# Editing a Minibinder Against an AAA Family ATPase

The starting design is a 75-residue minibinder that rests two helices against a mostly helical patch of its target, an AAA family ATPase from Gammaproteobacteria. Every structure and binding outcome described here is a computational prediction, not a measurement.

Target sequence: MAKIILICGLPGSGKSTLAHELATILKLPLFSKDRLEASVVESGLATVDNLNGVGYFLLKNLIDECEKTQQTVIVDFVADKNRVLQFWPSLVSKEVIPIECVCSDTNEHRRRIETRNRNISGWYELTWSDVELAINKYIPLFAERLTLDSLESIEFNTKLALDYVLLRM

Starting design: NDDDDDDDDENSESGRERRALKILYKLAKIYDLKEEPEIYEIFSDIASDYGVDLDKDGNFFDKETGEELEEEDFN

In silico complex, binder last:
């Protein structure tokens, strides 16, 4: 049965770096909610202020289609429990392999957010104030999950993530 | 491979390990492990945890017997 490898966590926690490493090594498709939403903004159909959860609808459709062809995928997004239950409640009943990225040093987390430039046309970079609000509200979707601290090297975390995924695929 | 696995459930620990090794075997054939030392180290460490030695030519060996393993040995 097809699996969903979910790389979740707050902005600036190292999700996209780990997701890219895993996708490369495992030769699997990678879908990033932020990249999908940025494409909607780049097209001129929306601005960052009026996305209305469009990334959830796009992800859900992509994942549902991959499921029909038994394609395992990697998905990269915050995956806040309340937001997932609002927009994509069926995700909780799918075959998910959840990996959470955290940044356990608040000063380093802030530094990452304040220096981040992803060079996405029409897209904005979050402020630390935006992330602080998210910290206070964020609840991981799945209680049982692998948690990886992005203060560790990407090599160390990739090995742990790969082992976790291989045993569950 | 003459080893009997007393646990026939594919969702058992040993069943999950065989499945992981089968995936790893297929991945290792895609890479040139002599030219990809970081990939080799990751794959070799994982295989070693499951009782399998991996060399830089992509060959898999049972750690206890030294026998070379093929993909079918992980079914």
């Amino acid at each position: 049965m097809a699996k969903i490898i979910l790389i979740c966590g707050l902005p600036g926690s190292g999700k996209s770096t780990l997701a890219h490493e895993l996708a490369t090594i495992l030769k699997l498709p990678l879908f990033s909610k932020d990249r999908l939403e940025a494409s909607v903004v780049e097209s001129g159909l929306a601005t960052v202020d009026n996305l209305n959860g469009v990334g959830y609808f796009l992800l859900k459709n992509l994942i549902d289609e991959c499921e029909k062809t038994q394609q395992t995928v990697i998905v990269d997004f915050v995956a806040d429990k309340n937001r997932v239950l609002q927009f994509w409640p069926s995700l909780v009943s799918k075959e998910v392999i959840p990996i959470e990225c955290v940044c356990s040093d608040t000063n380093e987390h802030r530094r990452r957010i304040e220096t981040r430039n992803r060079n996405i046309s029409g897209w904005y970079e979050l402020t630390w104030s935006d992330v602080e609000l998210a910290i206070n509200k964020y609840i991981p979707l799945f209680a049982e999950r692998l948690t990886l601290d992005s203060l560790e090297s990407i090599e160390f975390n990739t090995k742990l993530a790969l082992d976790y995924v291989l045993l569950r695929m | 491979n003459d080893d009997d696995d007393d646990d026939d459930d594919e969702n058992s620990e040993s069943g999950r390990e065989r499945r992981a090794l089968k995936i790893l075997y297929k991945l290792a054939k895609i890479y040139d492990l002599k030219e990809e030392p970081e990939i080799y180290e990751i794959f070799s460490d994982i295989a070693s945890d499951y009782g399998v030695d991996l060399d830089k030519d992509g060959n898999f060996f049972d750690k206890e017997t030294g026998e070379e393993l093929e993909e079918e040995d992980f079914n």

From the binder's second helix, Ala20, Ile23 and Leu27 cover a hydrophobic surface formed by target Leu26, Leu166, Leu167 and Met169. In the following loop, Tyr31 hydrogen-bonds to the backbone of target Thr24 and Ile25. The third helix, from Glu38 to Tyr50, runs past target Ile25 and along the target helix spanning Glu155 to Leu167. All edits are to the binder.

## 1. p.Leu24Val

Q: How does this mutant stack up against the starting design on predicted binding?

A: Roughly level, so the edit is not kept. Leucine and valine, in the second helix, both just graze target Leu166. Elsewhere, binder Phe43 leaves target Leu162, Ile46 leaves target Asp163, and Tyr50 loses its hydrogen bond to Asp163, while binder Asp49 nears that same acid. The contacts do not explain why these changes cost so little.

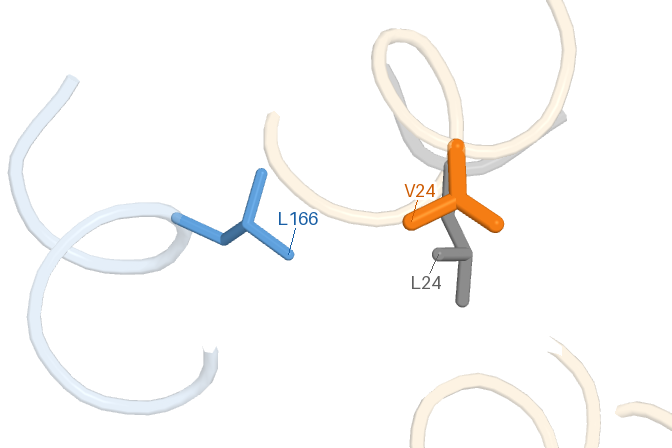
The p.Leu24Val edit beside target Leu166, with the old side chain gray, the new one orange and target residues blue. Dashes in these pictures mark polar contacts in a single prediction; the discussion ignores those that don't recur across predictions.

## 2. p.Ile46Phe

Q: Would this mutant be preferred over the best design so far for engaging the target?

A: No, it is predicted to bind less well, and Ile46 stays. From the third helix, isoleucine nestles against target Leu162, Asp163 and Leu166. With phenylalanine, the binder adopts a different pose and the ring meets target Thr24 instead. The original site may be too tight for a rigid aromatic group.

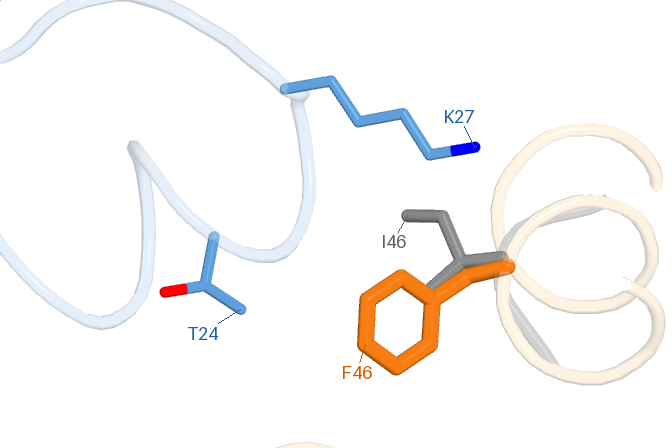
The p.Ile46Phe edit with target Thr24 and Lys27, the old binder laid onto the new pose.

## 3. p.Tyr50Leu

Q: Does this mutant gain or lose predicted affinity?

A: It loses a great deal and is discarded. Tyr50, in the third helix, hydrogen-bonds to target Asp163 and leans on Leu167, whereas the mutant cannot be placed reliably. Leucine lacks both the hydroxyl and the broad ring. Since p.Leu24Val loses the hydrogen bond without clear cost, the ring probably matters too.

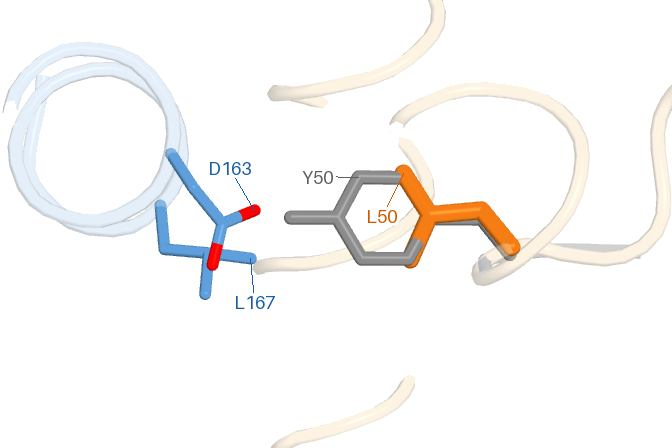
The p.Tyr50Leu edit with target Asp163 and Leu167, the mutant laid onto the earlier design's pose.

## 4. p.Ile39Arg

Q: Does this edit undermine the design's modelled binding?

A: No, it builds on it, and the mutant becomes the best design so far. In the third helix, isoleucine sits against target Ile25, while arginine only brushes Thr24 and Ile25. The new contacts arise nearby: binder Glu38 meets target Glu155, Ile42 meets Thr158, and Ile46 meets Lys159. A flexible, polar side chain may let the helix settle closer to the target.

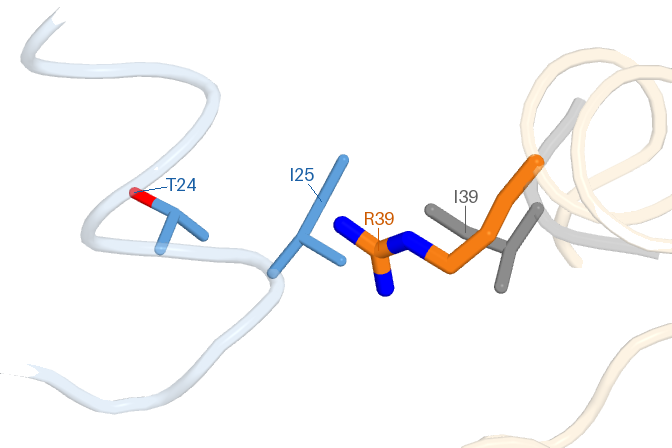
The p.Ile39Arg edit near target Thr24 and Ile25.

## 5. p.Phe61Tyr

Q: How does this mutant compare with the best design so far on computed binding?

A: They are about even, so Phe61 remains. The position lies in the binder's second strand, where neither ring makes lasting contact with the target. The added hydroxyl has no evident partner across the interface.

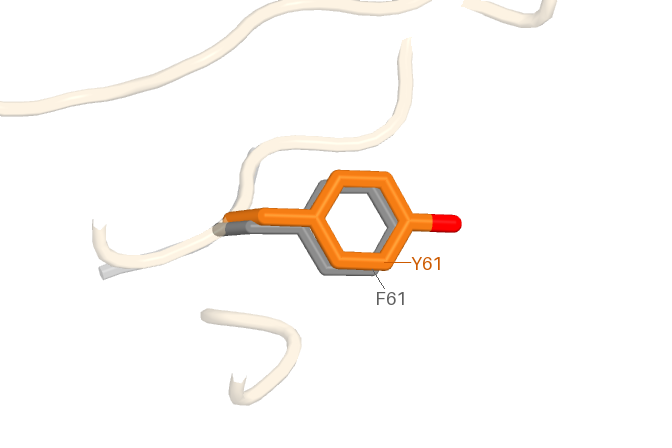
The p.Phe61Tyr edit, with no target residue close enough to draw.

## 6. p.Arg39Val

Q: Would the predictions prefer this mutant for engaging the target?

A: No, the best design so far is expected to bind better, and it keeps Arg39. Valine gives up arginine's light touch on target Thr24 and Ile25. Binder Ile46 picks up target Leu166, but the Glu38 contact with target Glu155 and the Ile42 contact with Thr158 disappear. Both arrived with arginine, which supports the idea that it helps seat the third helix.

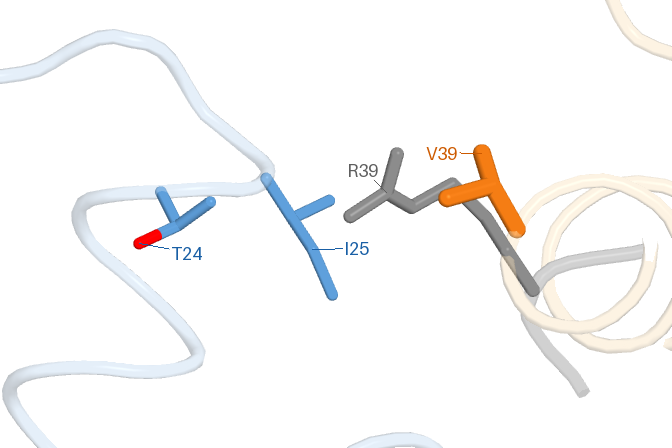
The p.Arg39Val edit near target Thr24 and Ile25.

## 7. p.Glu38Asp

Q: Is affinity expected to rise or fall with this edit?

A: It is expected to fall sharply, so Glu38 is retained. This third-helix glutamate lies against target Glu155 despite their shared charge, and with aspartate no dependable binding arrangement emerges. Aspartate keeps the charge but is shorter and less favorable in helices, so lost reach or a less stable helix could be responsible.

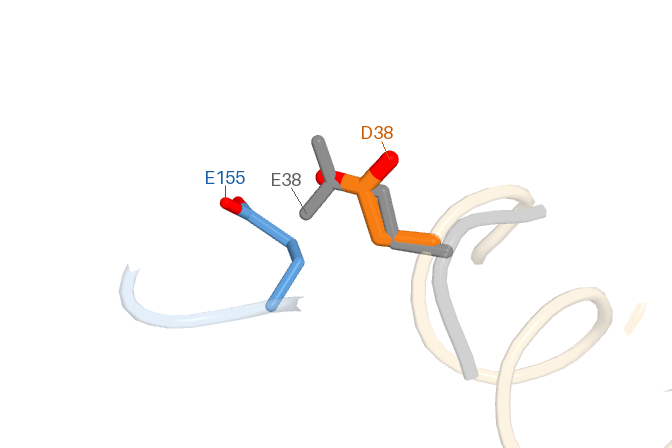
The p.Glu38Asp edit with target Glu155.

## 8. p.Leu24Phe

Q: Does this edit weaken the modelled hold on the target?

A: Yes, severely, and it is dropped. Leucine makes only glancing contact with target Leu166, yet phenylalanine leaves the binder's placement uncertain. Because the smaller valine is tolerated here, a plausible reading is that the ring crowds the interface or the binder's own core.

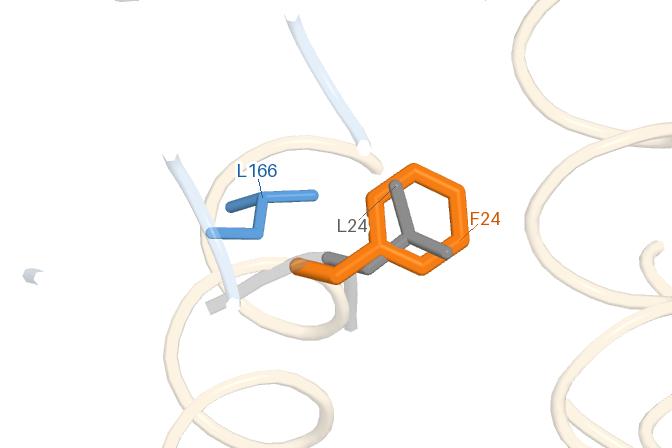
The p.Leu24Phe edit beside target Leu166.

## 9. p.Leu27Ser

Q: Where does this mutant stand against the best design so far on predicted binding?

A: Far behind it, so Leu27 stays. This second-helix leucine presses against target Leu26, and the serine mutant yields no trustworthy complex. A small polar side chain probably leaves a gap where two hydrophobic groups shield each other from water.

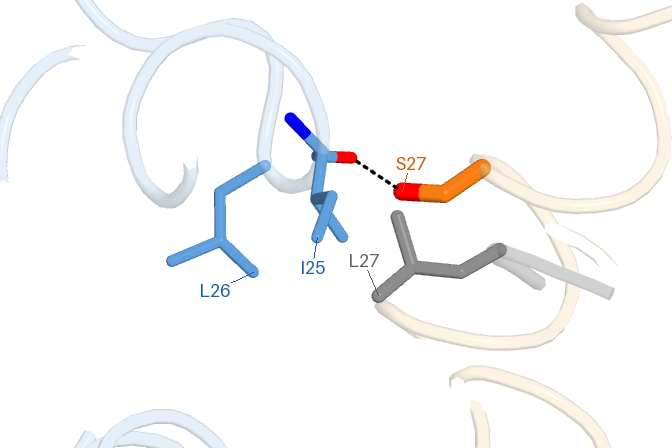
The p.Leu27Ser edit with target Ile25 and Leu26.

## 10. p.Glu17Lys

Q: Would this mutant be chosen over the best design so far?

A: Yes, it is predicted to bind better, and Lys17 is carried forward with Arg39. Both glutamate and lysine, in the second helix, merely skim target Leu167, so the contacts do not account for the gain. Reversing a charge on this very acidic binder might ease repulsion, either internally or with the target.

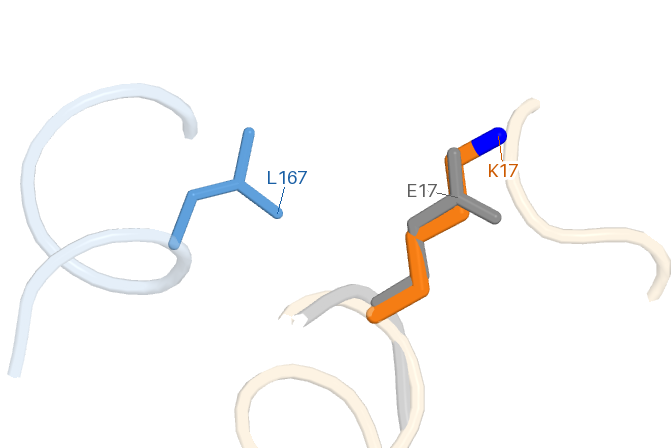
The p.Glu17Lys edit near target Leu167.

## 11. p.Ile23Arg

Q: Does this mutant gain or lose computed affinity?

A: It gains, and Arg23 joins Lys17 and Arg39 in the best design so far. Just before the edit, this second-helix isoleucine rests on target Leu166. Arginine lies against both Leu166 and Met169 and hydrogen-bonds to their backbone. Its long stem appears to preserve hydrophobic contact while its tip reaches carbonyl oxygens at the end of the target helix.

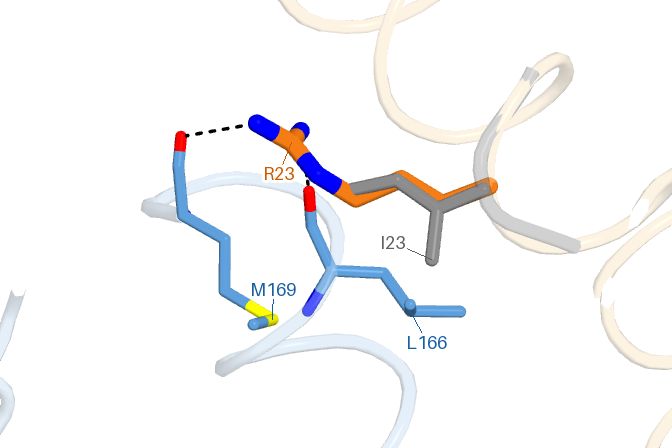
The p.Ile23Arg edit with target Leu166 and Met169.

## 12. p.Ser14Ala

Q: Does this edit undercut what the design is predicted to do well?

A: No, it keeps pace, but is not adopted. Neither residue at this second-helix position engages the target consistently. Alanine generally favors helices more than serine does, but no binding benefit shows here.

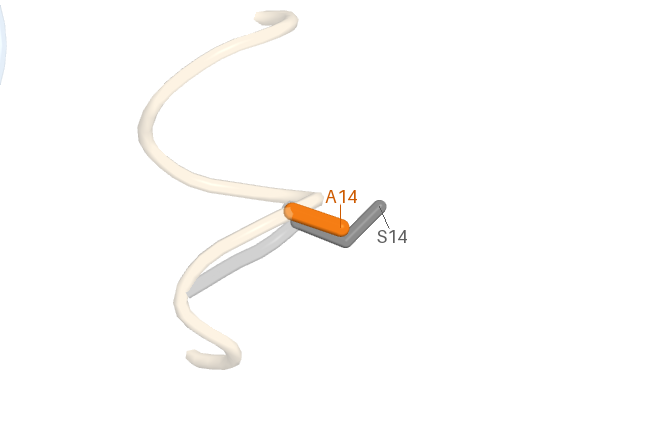
The p.Ser14Ala edit, with no target residue within drawing range.

## 13. p.Phe61Tyr

Q: With Lys17 and Arg23 now present, how does this mutant stack up on predicted binding?

A: Roughly level with the best design so far, which keeps Phe61. As before, the strand position has no stable contact with the target, with or without the hydroxyl.

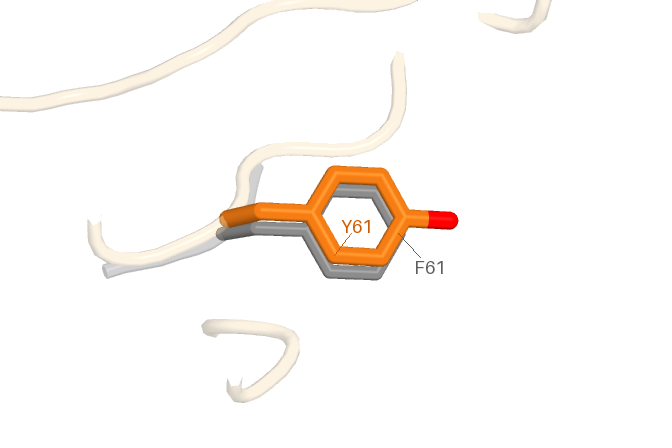
The p.Phe61Tyr edit, with no target residue near enough to show.

## 14. p.Asp7Glu

Q: Would this mutant be favored for engaging the target?

A: No, neither version is predicted to bind better, and Asp7 remains. In the acidic first helix, neither side chain holds a contact with the target. Extra length at the same charge seems to matter little here.

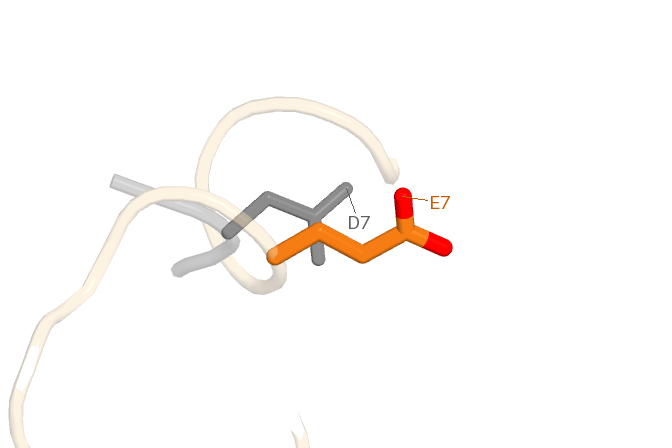
The p.Asp7Glu edit, with no target residue close enough to draw.

## 15. p.Tyr31Arg

Q: What happens to predicted affinity with this edit?

A: It drops, so Tyr31 is kept. The loop tyrosine hydrogen-bonds to the backbone of target Thr24 and Ile25 and lies against Ile25 and Lys27. Arginine retains only the bond to Thr24. Binder Arg39 moves against target Ile25, but apparently cannot make up for the lost ring contacts and hydrogen bond.

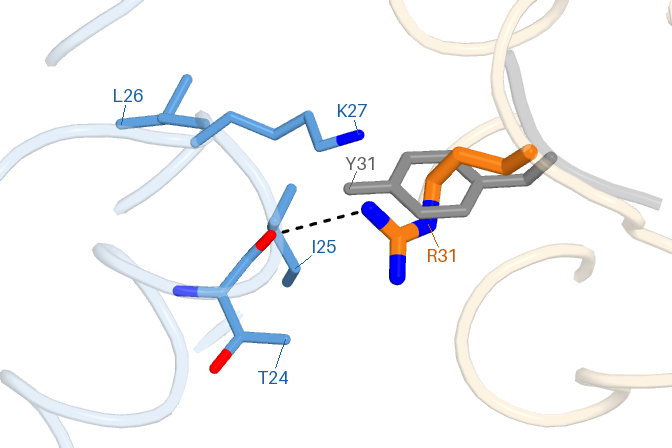
The p.Tyr31Arg edit with target Thr24, Ile25, Leu26 and Lys27.

## 16. p.Asp45Leu

Q: Does this edit compromise the design's computed binding?

A: No, it holds steady, and the design keeps Asp45. Both side chains lie against target Lys159 from the third helix. Leucine can touch lysine's hydrocarbon stem, and the even result suggests that a negative charge is not essential here.

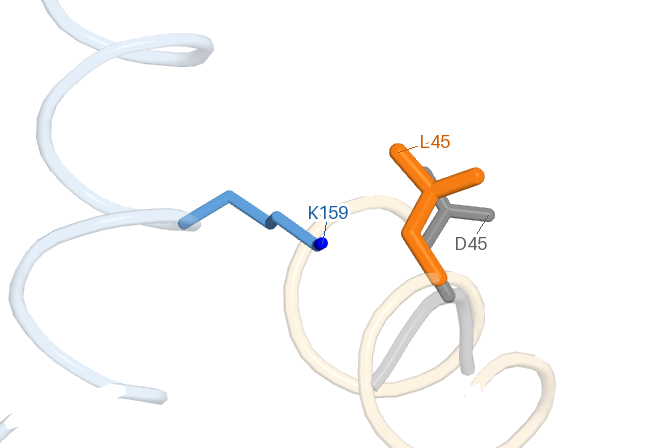
The p.Asp45Leu edit beside target Lys159.

## The resulting design

The overall best carries p.Glu17Lys, p.Ile23Arg and p.Ile39Arg. It has a confidently modelled interface and is predicted to bind far better than the starting design.

Final design: NDDDDDDDDENSESGRKRRALKRLYKLAKIYDLKEEPERYEIFSDIASDYGVDLDKDGNFFDKETGEELEEEDFN

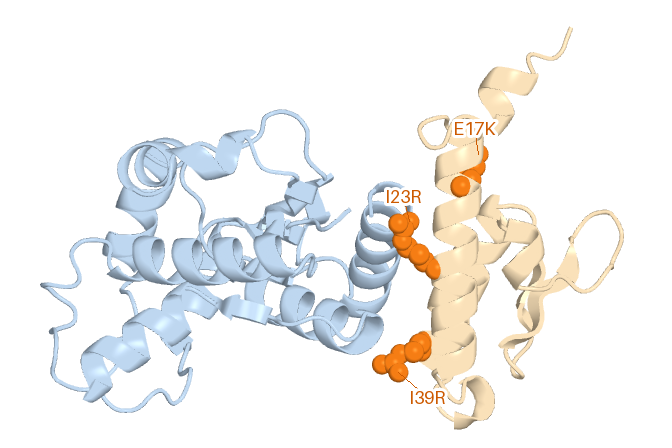
The whole final complex, with the target pale blue, the binder pale orange and side chains that differ from the start as orange spheres.

## What this target wants

The predictions favor a hydrophobic center with well-fitted side chains. Binder Leu27 covers target Ile25 and Leu26, Ile46 meets target Lys159, Leu162 and Asp163, and position 24 accepts leucine or valine beside target Leu166. Binder Ala20, Ile42 and Phe43 add contacts, and Asp49 forms a salt bridge with target Lys159, though these positions are untested.

Around that center, the models favor side chains that combine surface contact with hydrogen bonding: Tyr31 at target Thr24 and Ile25, Tyr50 at Asp163 and Leu167, and Arg23 at Leu166 and Met169. They also prefer Lys17, Arg39 and Glu38, for less certain reasons.

The predictions argue against phenylalanine at binder position 24 or 46, serine at 27, arginine at 31, aspartate at 38, short branched side chains at 39 and leucine at 50. The edits tried at 7, 14, 45 and 61 make little computed difference.